A nanobody against a clostridial ESAT-6-like protein

The target was an ESAT-6-like protein from Clostridium, possibly a single domain of it: MLRCDITPEELKSSAKIFKSKSDEIMSRISGLKTSVDICGATWQGLGHDAFENKYKTIEKDIRNIAKNLDHIAWELNKTADSLKQADEREKRNFRAIF

The starting binder was a nanobody: QVQLQESGGGLVQAGGSLRLSCAASGSISVILLMGWYRQAPGKQRELVAHSLHLGSTIYADSVKGRFTISRDNAKNTVYLQMNSLKPEDTAVYYCNANIDTDDGGEEEYWGQGTQVTVSS

The two are predicted to dock like this:
Amino acid sequence: MLRCDITPEELKSSAKIFKSKSDEIMSRISGLKTSVDICGATWQGLGHDAFENKYKTIEKDIRNIAKNLDHIAWELNKTADSLKQADEREKRNFRAIF
Amino acid sequence: QVQLQESGGGLVQAGGSLRLSCAASGSISVILLMGWYRQAPGKQRELVAHSLHLGSTIYADSVKGRFTISRDNAKNTVYLQMNSLKPEDTAVYYCNANIDTDDGGEEEYWGQGTQVTVSS
């Protein structure tokens, strides 16, 4: 069986990655919205209306992904803090024996 | 159960400012997202701004540079500072949040709306 020891520091590093990807997605949505608006200003017809309705749905789904990545980052930080407290408690107990 | 309570709407002249507030109360474990939508007469409801739990924000292009969203996590409250208001900003503004409750499950919540009217 492979040993899988995850440290509080590794969890905090992972949390930073999830936060960074959430931020990148939020920034990308803003850039994409601008491009869609530029196309909409010069393009009319039945295809345009169908595209805009689909885009609004996709945009909300992508914002939901960013929200969930942001939350995962928070949970990883919370777990890292919990593991650090537990590890420090074990170190104190061991020292008290000796 | 969660309730969103909005305040701060009103009538203001073009170029003026308003600050909207929305406070969340009830059995709240985590507020993953808070922010604002608006709906003008005869138009679809549109996103104005959202703030994620760890501080990332998004704004509608029409309000960038004029509106600022902020959160007070100790009070479970989100604010929308609206500067350089234009008649086109006239709408009902709705607080919106995704909140994870103590009894389980993330759900989406909406406030009752507050009217903002910008006169020429």

The site lay on the target's helices and mixed basic residues (Lys19, Lys56, Lys60, Arg63, Lys67) with acidic ones (Asp23, Asp37, Asp70), nonpolar ones (Met26, Ile29, Ala66, Ala73) and the rings of His71 and Trp74. The nanobody met it with all three binding loops, CDR1 to CDR3, and part of its framework. Residues are numbered sequentially along each chain, not by an antibody scheme.

All structures and effects on binding were computed, not measured. Each variant carried changes to the binder and was compared with the reference, the best design up to that point.

The first change was leucine 54 to serine, in CDR2. The leucine lay against the target's Lys19, Asp70, Ala73 and Trp74, and its backbone hydrogen-bonded to Asp70. The variant ranked worse. Serine added a hydrogen bond to Asp70 but no longer reached Ala73 or Trp74, and the binder's Leu52 lost contact with the target's Ala66. The new polar bond apparently could not repay the lost nonpolar packing.

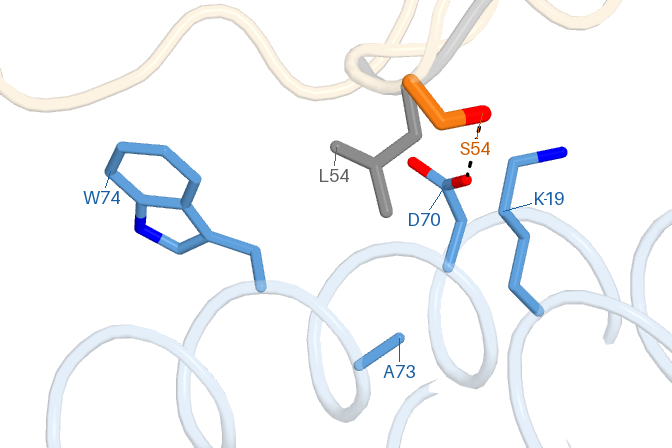
Leucine 54 to serine beside Lys19, Asp70, Ala73 and Trp74, with the old side chain gray, the new one orange and the target's residues blue. In every panel, a dashed line is a polar contact in that particular model; the text goes by what most predictions agree on, which may be fewer bonds.

In CDR3, aspartate 100, which had no steady contact with the target, was changed to glutamate. The result was a predicted gain, and this variant became the reference. Glutamate only grazed the target's His71. Its extra methylene may have helped it reach the ring, but so light a contact explained little.

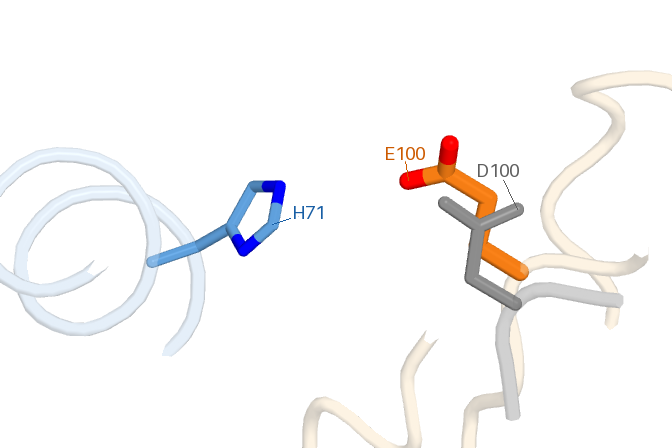
Aspartate 100 to glutamate, with the target's His71.

Valine 30 to asparagine, in CDR1, was paired with serine 56 to leucine, in CDR2. The valine rested on the target's His71 and Trp74, and the serine hydrogen-bonded to its Asp23. Predicted affinity was far lower, and no reliable binding arrangement emerged. Either change could have been responsible, since one put a polar group against two rings and the other removed a hydrogen-bonding hydroxyl.

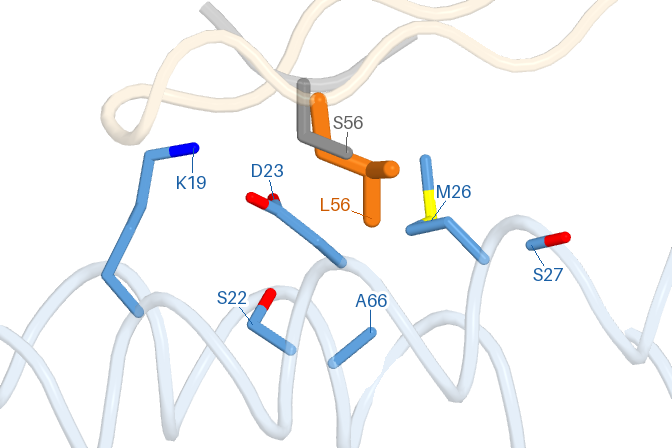
Serine 56 to leucine, overlaid on the reference pose near the target's Lys19, Asp23 and Met26.

Serine 56 to phenylalanine altered the same partner of the target's Asp23, this time alone. The predicted loss was large, and the binder could not be placed with confidence. A bulky ring probably lacked room here and offered nothing to the carboxylate.

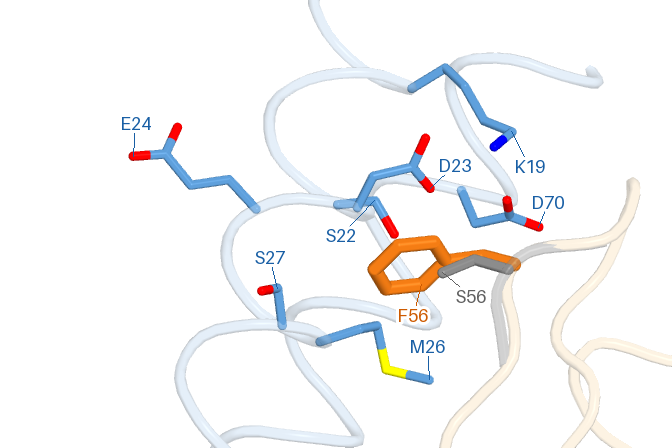
Serine 56 to phenylalanine, overlaid on the reference pose beside the target's Ser22, Asp23 and Met26.

Glutamate 106 to arginine reversed the charge of a CDR3 residue that formed a salt bridge with the target's Lys67. This variant ranked far worse and had no dependable pose. The likely cause was that attraction to the lysine had become repulsion.

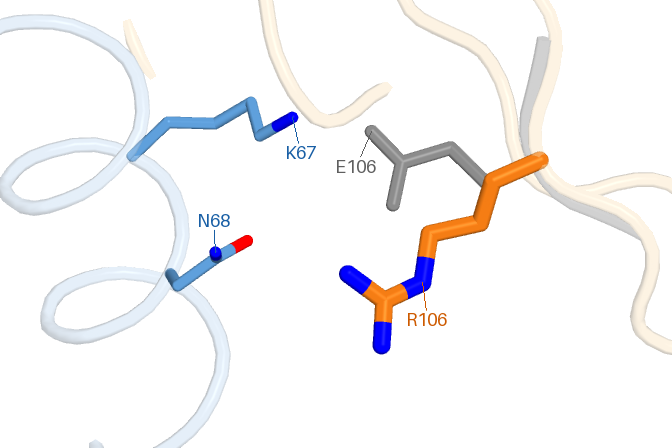
Glutamate 106 to arginine, superimposed on the reference pose with the target's Lys67 and Asn68.

Leucine 33 to phenylalanine came together with leucine 52 to glutamate. Leu33, in CDR1, touched the target's Lys67, while Leu52, in CDR2, nestled among its Met26, Ala66, Lys67 and Asp70. The predicted effect was strongly negative, leaving the complex unresolved. The ring may have crowded Lys67, or the glutamate may have been partly buried beside Asp70.

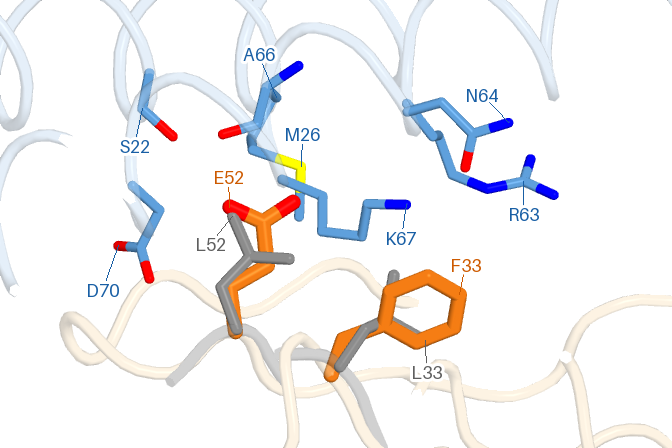
Leucine 52 to glutamate and leucine 33 to phenylalanine, set on the reference pose near the target's Met26, Ala66, Lys67 and Asp70.

Another variant combined valine 30 to tyrosine with leucine 54 to tyrosine, replacing two residues that both leaned on the target's Trp74. Predicted affinity was lower. Both tyrosines kept the old contacts and added hydrogen bonds, Tyr30 to the target's Asp70 and Tyr54 to its Asn77, while the binder's Asp61 came close to the like-charged Asp37 of the target. The added contacts did not account for the loss, and neither change could be singled out.

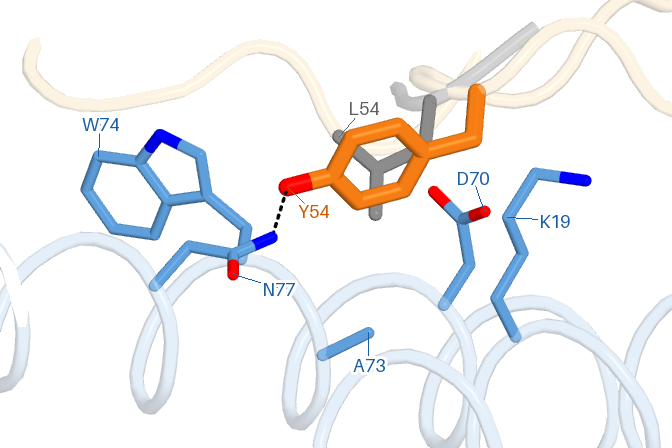
Leucine 54 to tyrosine among the target's Lys19, Asp70, Ala73, Trp74 and Asn77.

Histidine 50 to tyrosine and histidine 53 to valine were made together in CDR2. His50 only brushed the target's Arg63, whereas His53 lay on its Trp74 and bonded to Asp70 through the backbone. The pair brought a predicted loss. Val53 kept those contacts and also pressed against Asp70, and the binder's Ser56 gained a hydrogen bond to the target's Lys19. Tyr50 settled on Arg63, but the binder's Leu47 lost its hold there, so one contact may simply have displaced another.

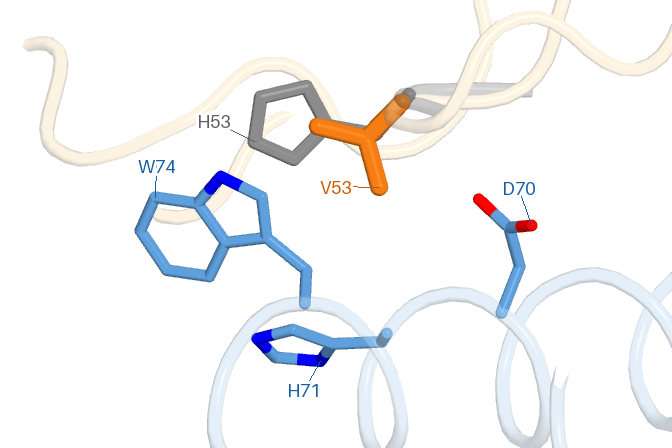
Histidine 53 to valine, with the target's Asp70, His71 and Trp74.

Leucine 54 to arginine placed a charge in the side chain lying between the target's Lys19, Asp70, Ala73 and Trp74. It ranked far worse, with no trustworthy model of the complex. Although Asp70 offered an opposite charge, the nonpolar patch and nearby Lys19 probably made a poor setting for arginine.

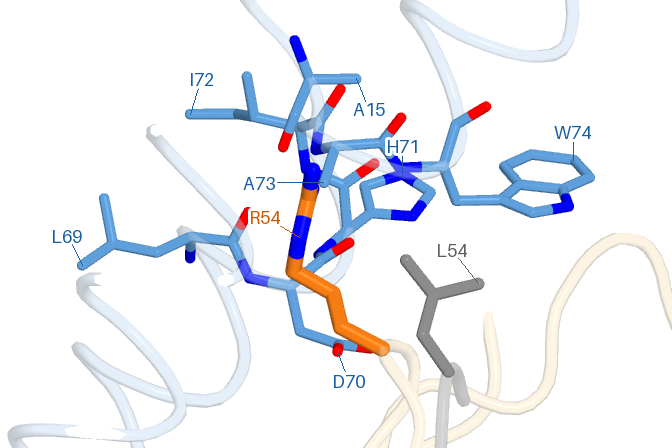
Leucine 54 to arginine, overlaid on the reference pose near the target's Asp70, Ala73 and Trp74.

Histidine 53 to leucine exchanged the ring resting on the target's Trp74 for an aliphatic group. Predicted affinity was essentially unchanged, and the reference was retained. Leucine preserved both that packing and the backbone bond to Asp70, although the binder's Asp61 again approached the target's Asp37. The histidine ring itself thus seemed dispensable.

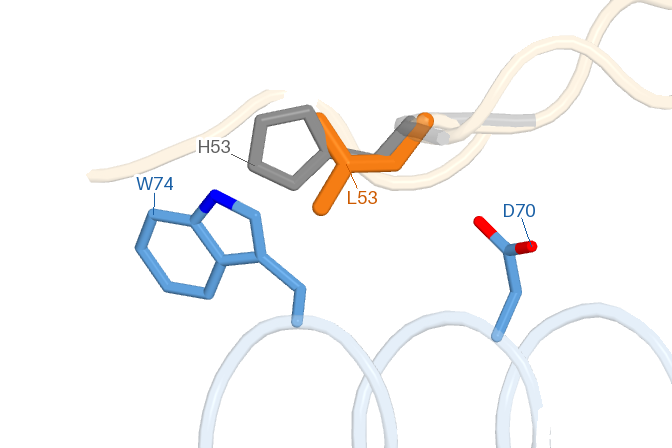
Histidine 53 to leucine, with the target's Asp70 and Trp74.

Leucine 33 to arginine was joined by glutamate 100 to aspartate, a return to the starting residue. The leucine contacted the target's Lys67, and the glutamate skimmed its His71. A large predicted loss followed, and no convincing pose was found. The reversion undid an earlier gain, but aspartate had been compatible with a bound pose before, which cast suspicion on a positive charge beside Lys67.

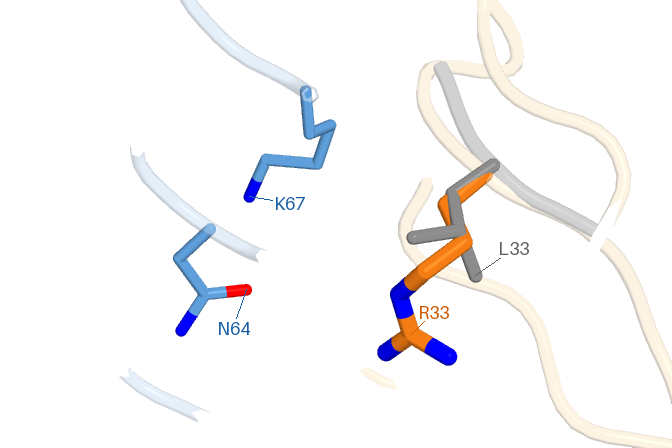
Leucine 33 to arginine, superimposed on the reference pose with the target's Asn64 and Lys67.

Leucine 32 to arginine altered the neighboring CDR1 residue, which spanned the target's Lys67 and His71. Predicted affinity was much lower, and the binder's placement became uncertain. The arginine presumably repelled Lys67 while giving up a nonpolar contact.

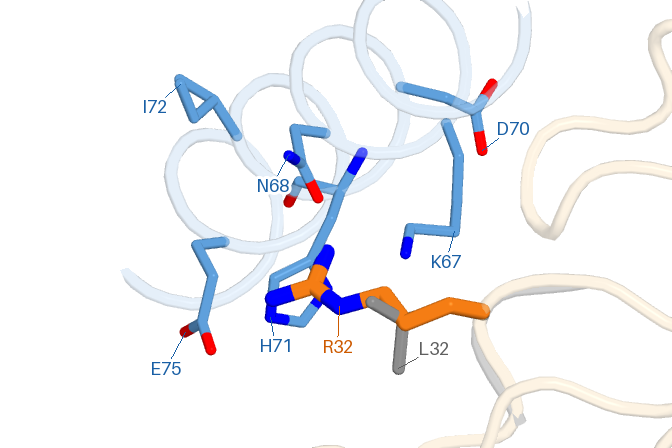
Leucine 32 to arginine, set on the reference pose near the target's Lys67, Asp70 and His71.

Leucine 32 to isoleucine was then tried with tyrosine 59 to asparagine. Leu32 bridged the target's Lys67 and His71, and Tyr59, in CDR2, made only glancing contact with its Ser30. The variant ranked far worse and yielded no reliable pose. The old contacts did not explain so large an effect. Branching near the backbone may have fitted poorly at 32, or the tyrosine may have supported the nanobody's own structure.

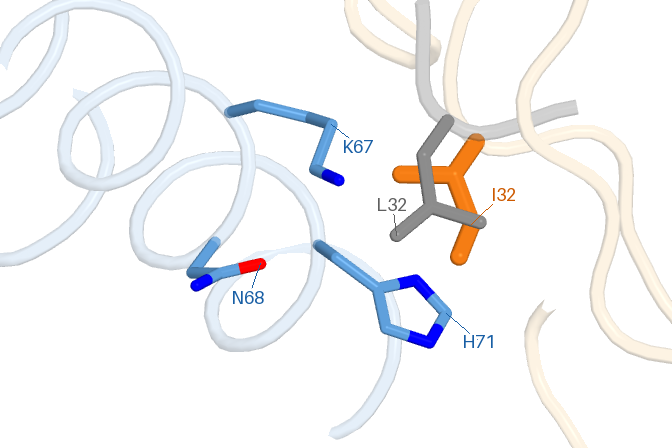
Leucine 32 to isoleucine beside the target's Lys67, Asn68 and His71.

Leucine 33 to phenylalanine was next made alone, enlarging the residue against the target's Lys67. The predicted effect was strongly negative, again without a credible complex. Space here was probably too tight for a ring. This change was enough to explain the earlier loss with glutamate 52, whose own effect remained unknown.

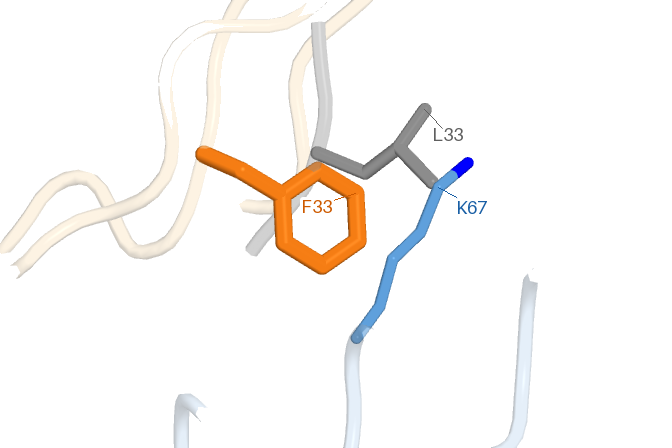
Leucine 33 to phenylalanine, with the target's Lys67.

Leucine 33 to alanine was combined with isoleucine 58 to leucine. Leu33 touched the target's Lys67, and Ile58, in CDR2, lay on its Met26 and Ile29. The variant ranked better and became the reference. Alanine still reached Lys67, while Leu58 kept Ile29 and traded Met26 for the target's Ser30 and Arg63. The binder's His50 now also rested on Arg63, though its Asp61 neared the target's Asp37. Less bulk at 33 or a better shape at 58 may have improved the fit, but the two were not separated.

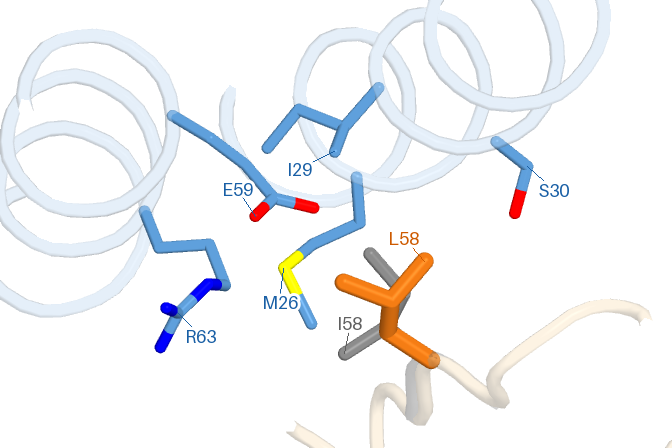
Isoleucine 58 to leucine among the target's Met26, Ile29, Ser30 and Arg63.

Leucine 54 to tyrosine returned, now with serine 56 to glycine. Leu54 occupied its patch by the target's Ala73 and Trp74, while Ser56 in this reference only lightly touched the target's Lys19, Asp23 and Met26. Predicted affinity was far lower, and no pose could be trusted. Tyr54 had allowed a bound pose earlier, so glycine may have loosened the loop, though it was never tested alone.

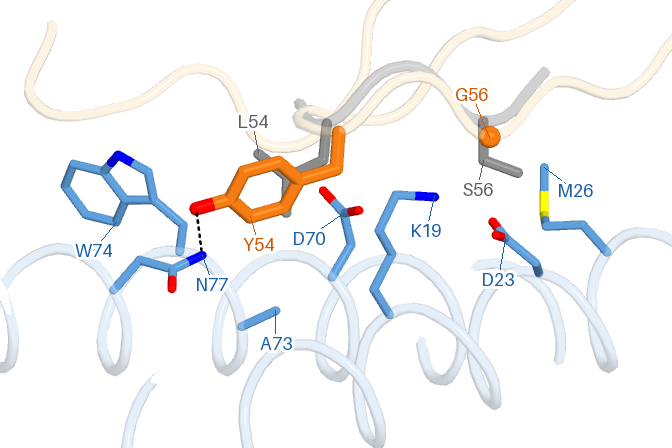
Leucine 54 to tyrosine and serine 56 to glycine near the target's Lys19, Asp23, Asp70 and Trp74.

Leucine 32 to methionine was made along with asparagine 98 to aspartate, in CDR3. Both old residues lay against the target's Lys67, and Leu32 also met its His71. The pair gave a predicted gain and was carried forward. Methionine kept the leucine's contacts, while aspartate stayed against Lys67 and formed a salt bridge with it. That added charge pairing was a plausible source of the gain, although the flexible methionine could also have contributed.

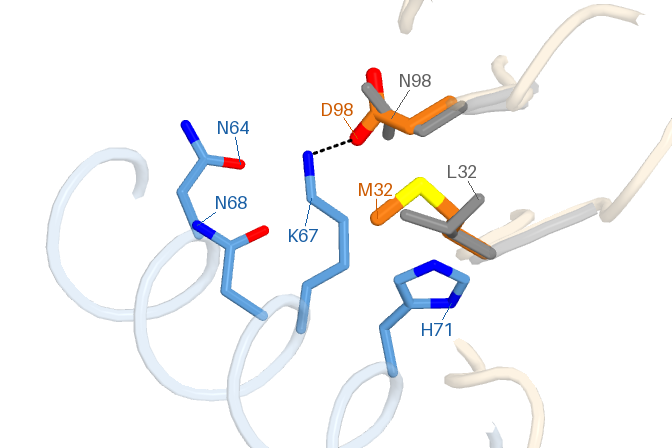
Leucine 32 to methionine and asparagine 98 to aspartate, with the target's Asn64, Lys67 and His71.

Leucine 52 to aspartate accompanied leucine 54 to phenylalanine. Leu52 covered the target's Met26, Ala66 and Lys67, Leu54 covered its Lys19, Ala73 and Trp74, and both flanked Asp70. The predicted loss was large, with no well-defined complex. A carboxylate buried beside Asp70 was a likely penalty, but the rigid ring at 54 may have shared the blame.

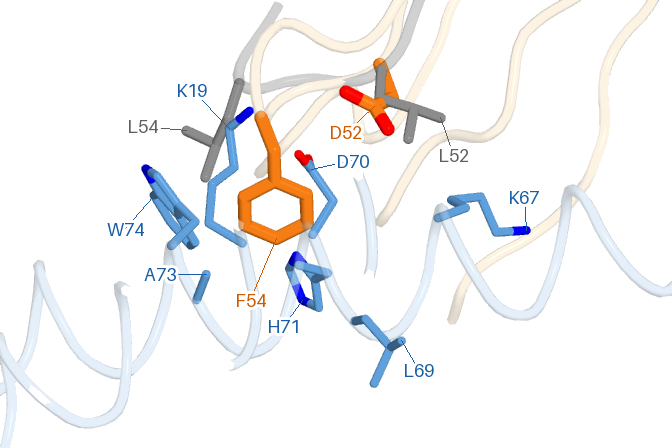
Leucine 54 to phenylalanine and leucine 52 to aspartate, overlaid on the reference pose near the target's Lys67, Asp70 and Trp74.

Leucine 54 to methionine put an unbranched chain against the target's Lys19, Asp70, Ala73 and Trp74. It ranked about the same, so leucine stayed. Methionine reproduced the packing and the backbone bond, suggesting that a nonpolar chain of roughly this size was what mattered.

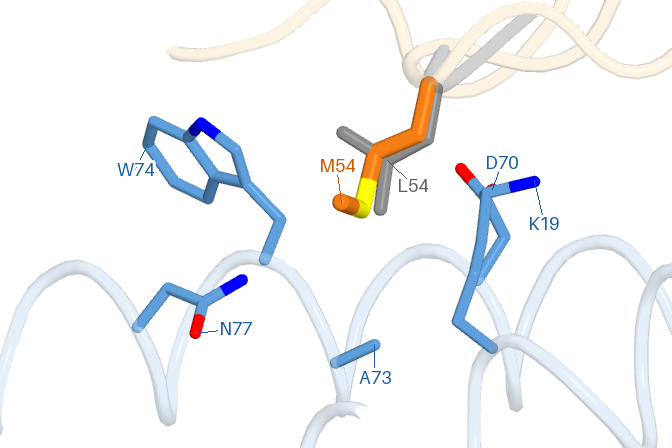
Leucine 54 to methionine beside the target's Lys19, Asp70, Ala73 and Trp74.

The best design overall carried Met32, Ala33, Leu58, Asp98 and Glu100: QVQLQESGGGLVQAGGSLRLSCAASGSISVIMAMGWYRQAPGKQRELVAHSLHLGSTLYADSVKGRFTISRDNAKNTVYLQMNSLKPEDTAVYYCNADIETDDGGEEEYWGQGTQVTVSS

It ranked far better than the start, with a modelled interface of moderate confidence. In that model, Glu100 hydrogen-bonded to the target's His71, though it also lay near the like-charged Glu75.

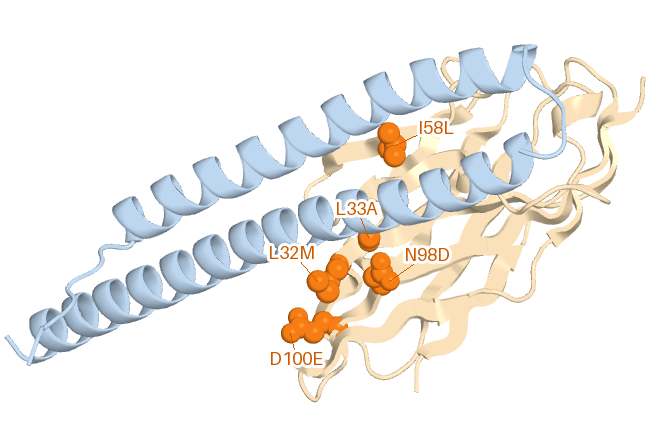
The whole final complex, with the target pale blue, the binder pale orange and the side chains that differ from the start as orange spheres.

The predictions favored a binder that surrounded the target's Lys67, with acidic side chains at 98 and 106 to meet its charge and nonpolar ones at 32 and 33 to pack against it. Leucine or methionine suited 32, and nothing larger than leucine succeeded at 33. Every variant with arginine at 32, 33 or 106 ranked far worse. Near the target's His71, glutamate was preferred to aspartate at 100.

In CDR2, the predictions favored leucine or methionine at 54 for the Ala73 and Trp74 patch, over serine or arginine, and histidine or leucine at 53, with both backbones bonded to the target's Asp70. The best design kept leucine at 52 and serine at 56, where bulk was best avoided, and used leucine at 58 against the target's Ile29 and Arg63. Acids at 52, rings at 54 and glycine at 56 appeared only in losing pairs, so they warranted caution. The binder's Val30 on Trp74 and the salt bridge from its Glu108 to Lys60 also persisted. Overall, the models favored well-fitted nonpolar side chains and acids aimed at the target's lysines over added bulk or positive charge.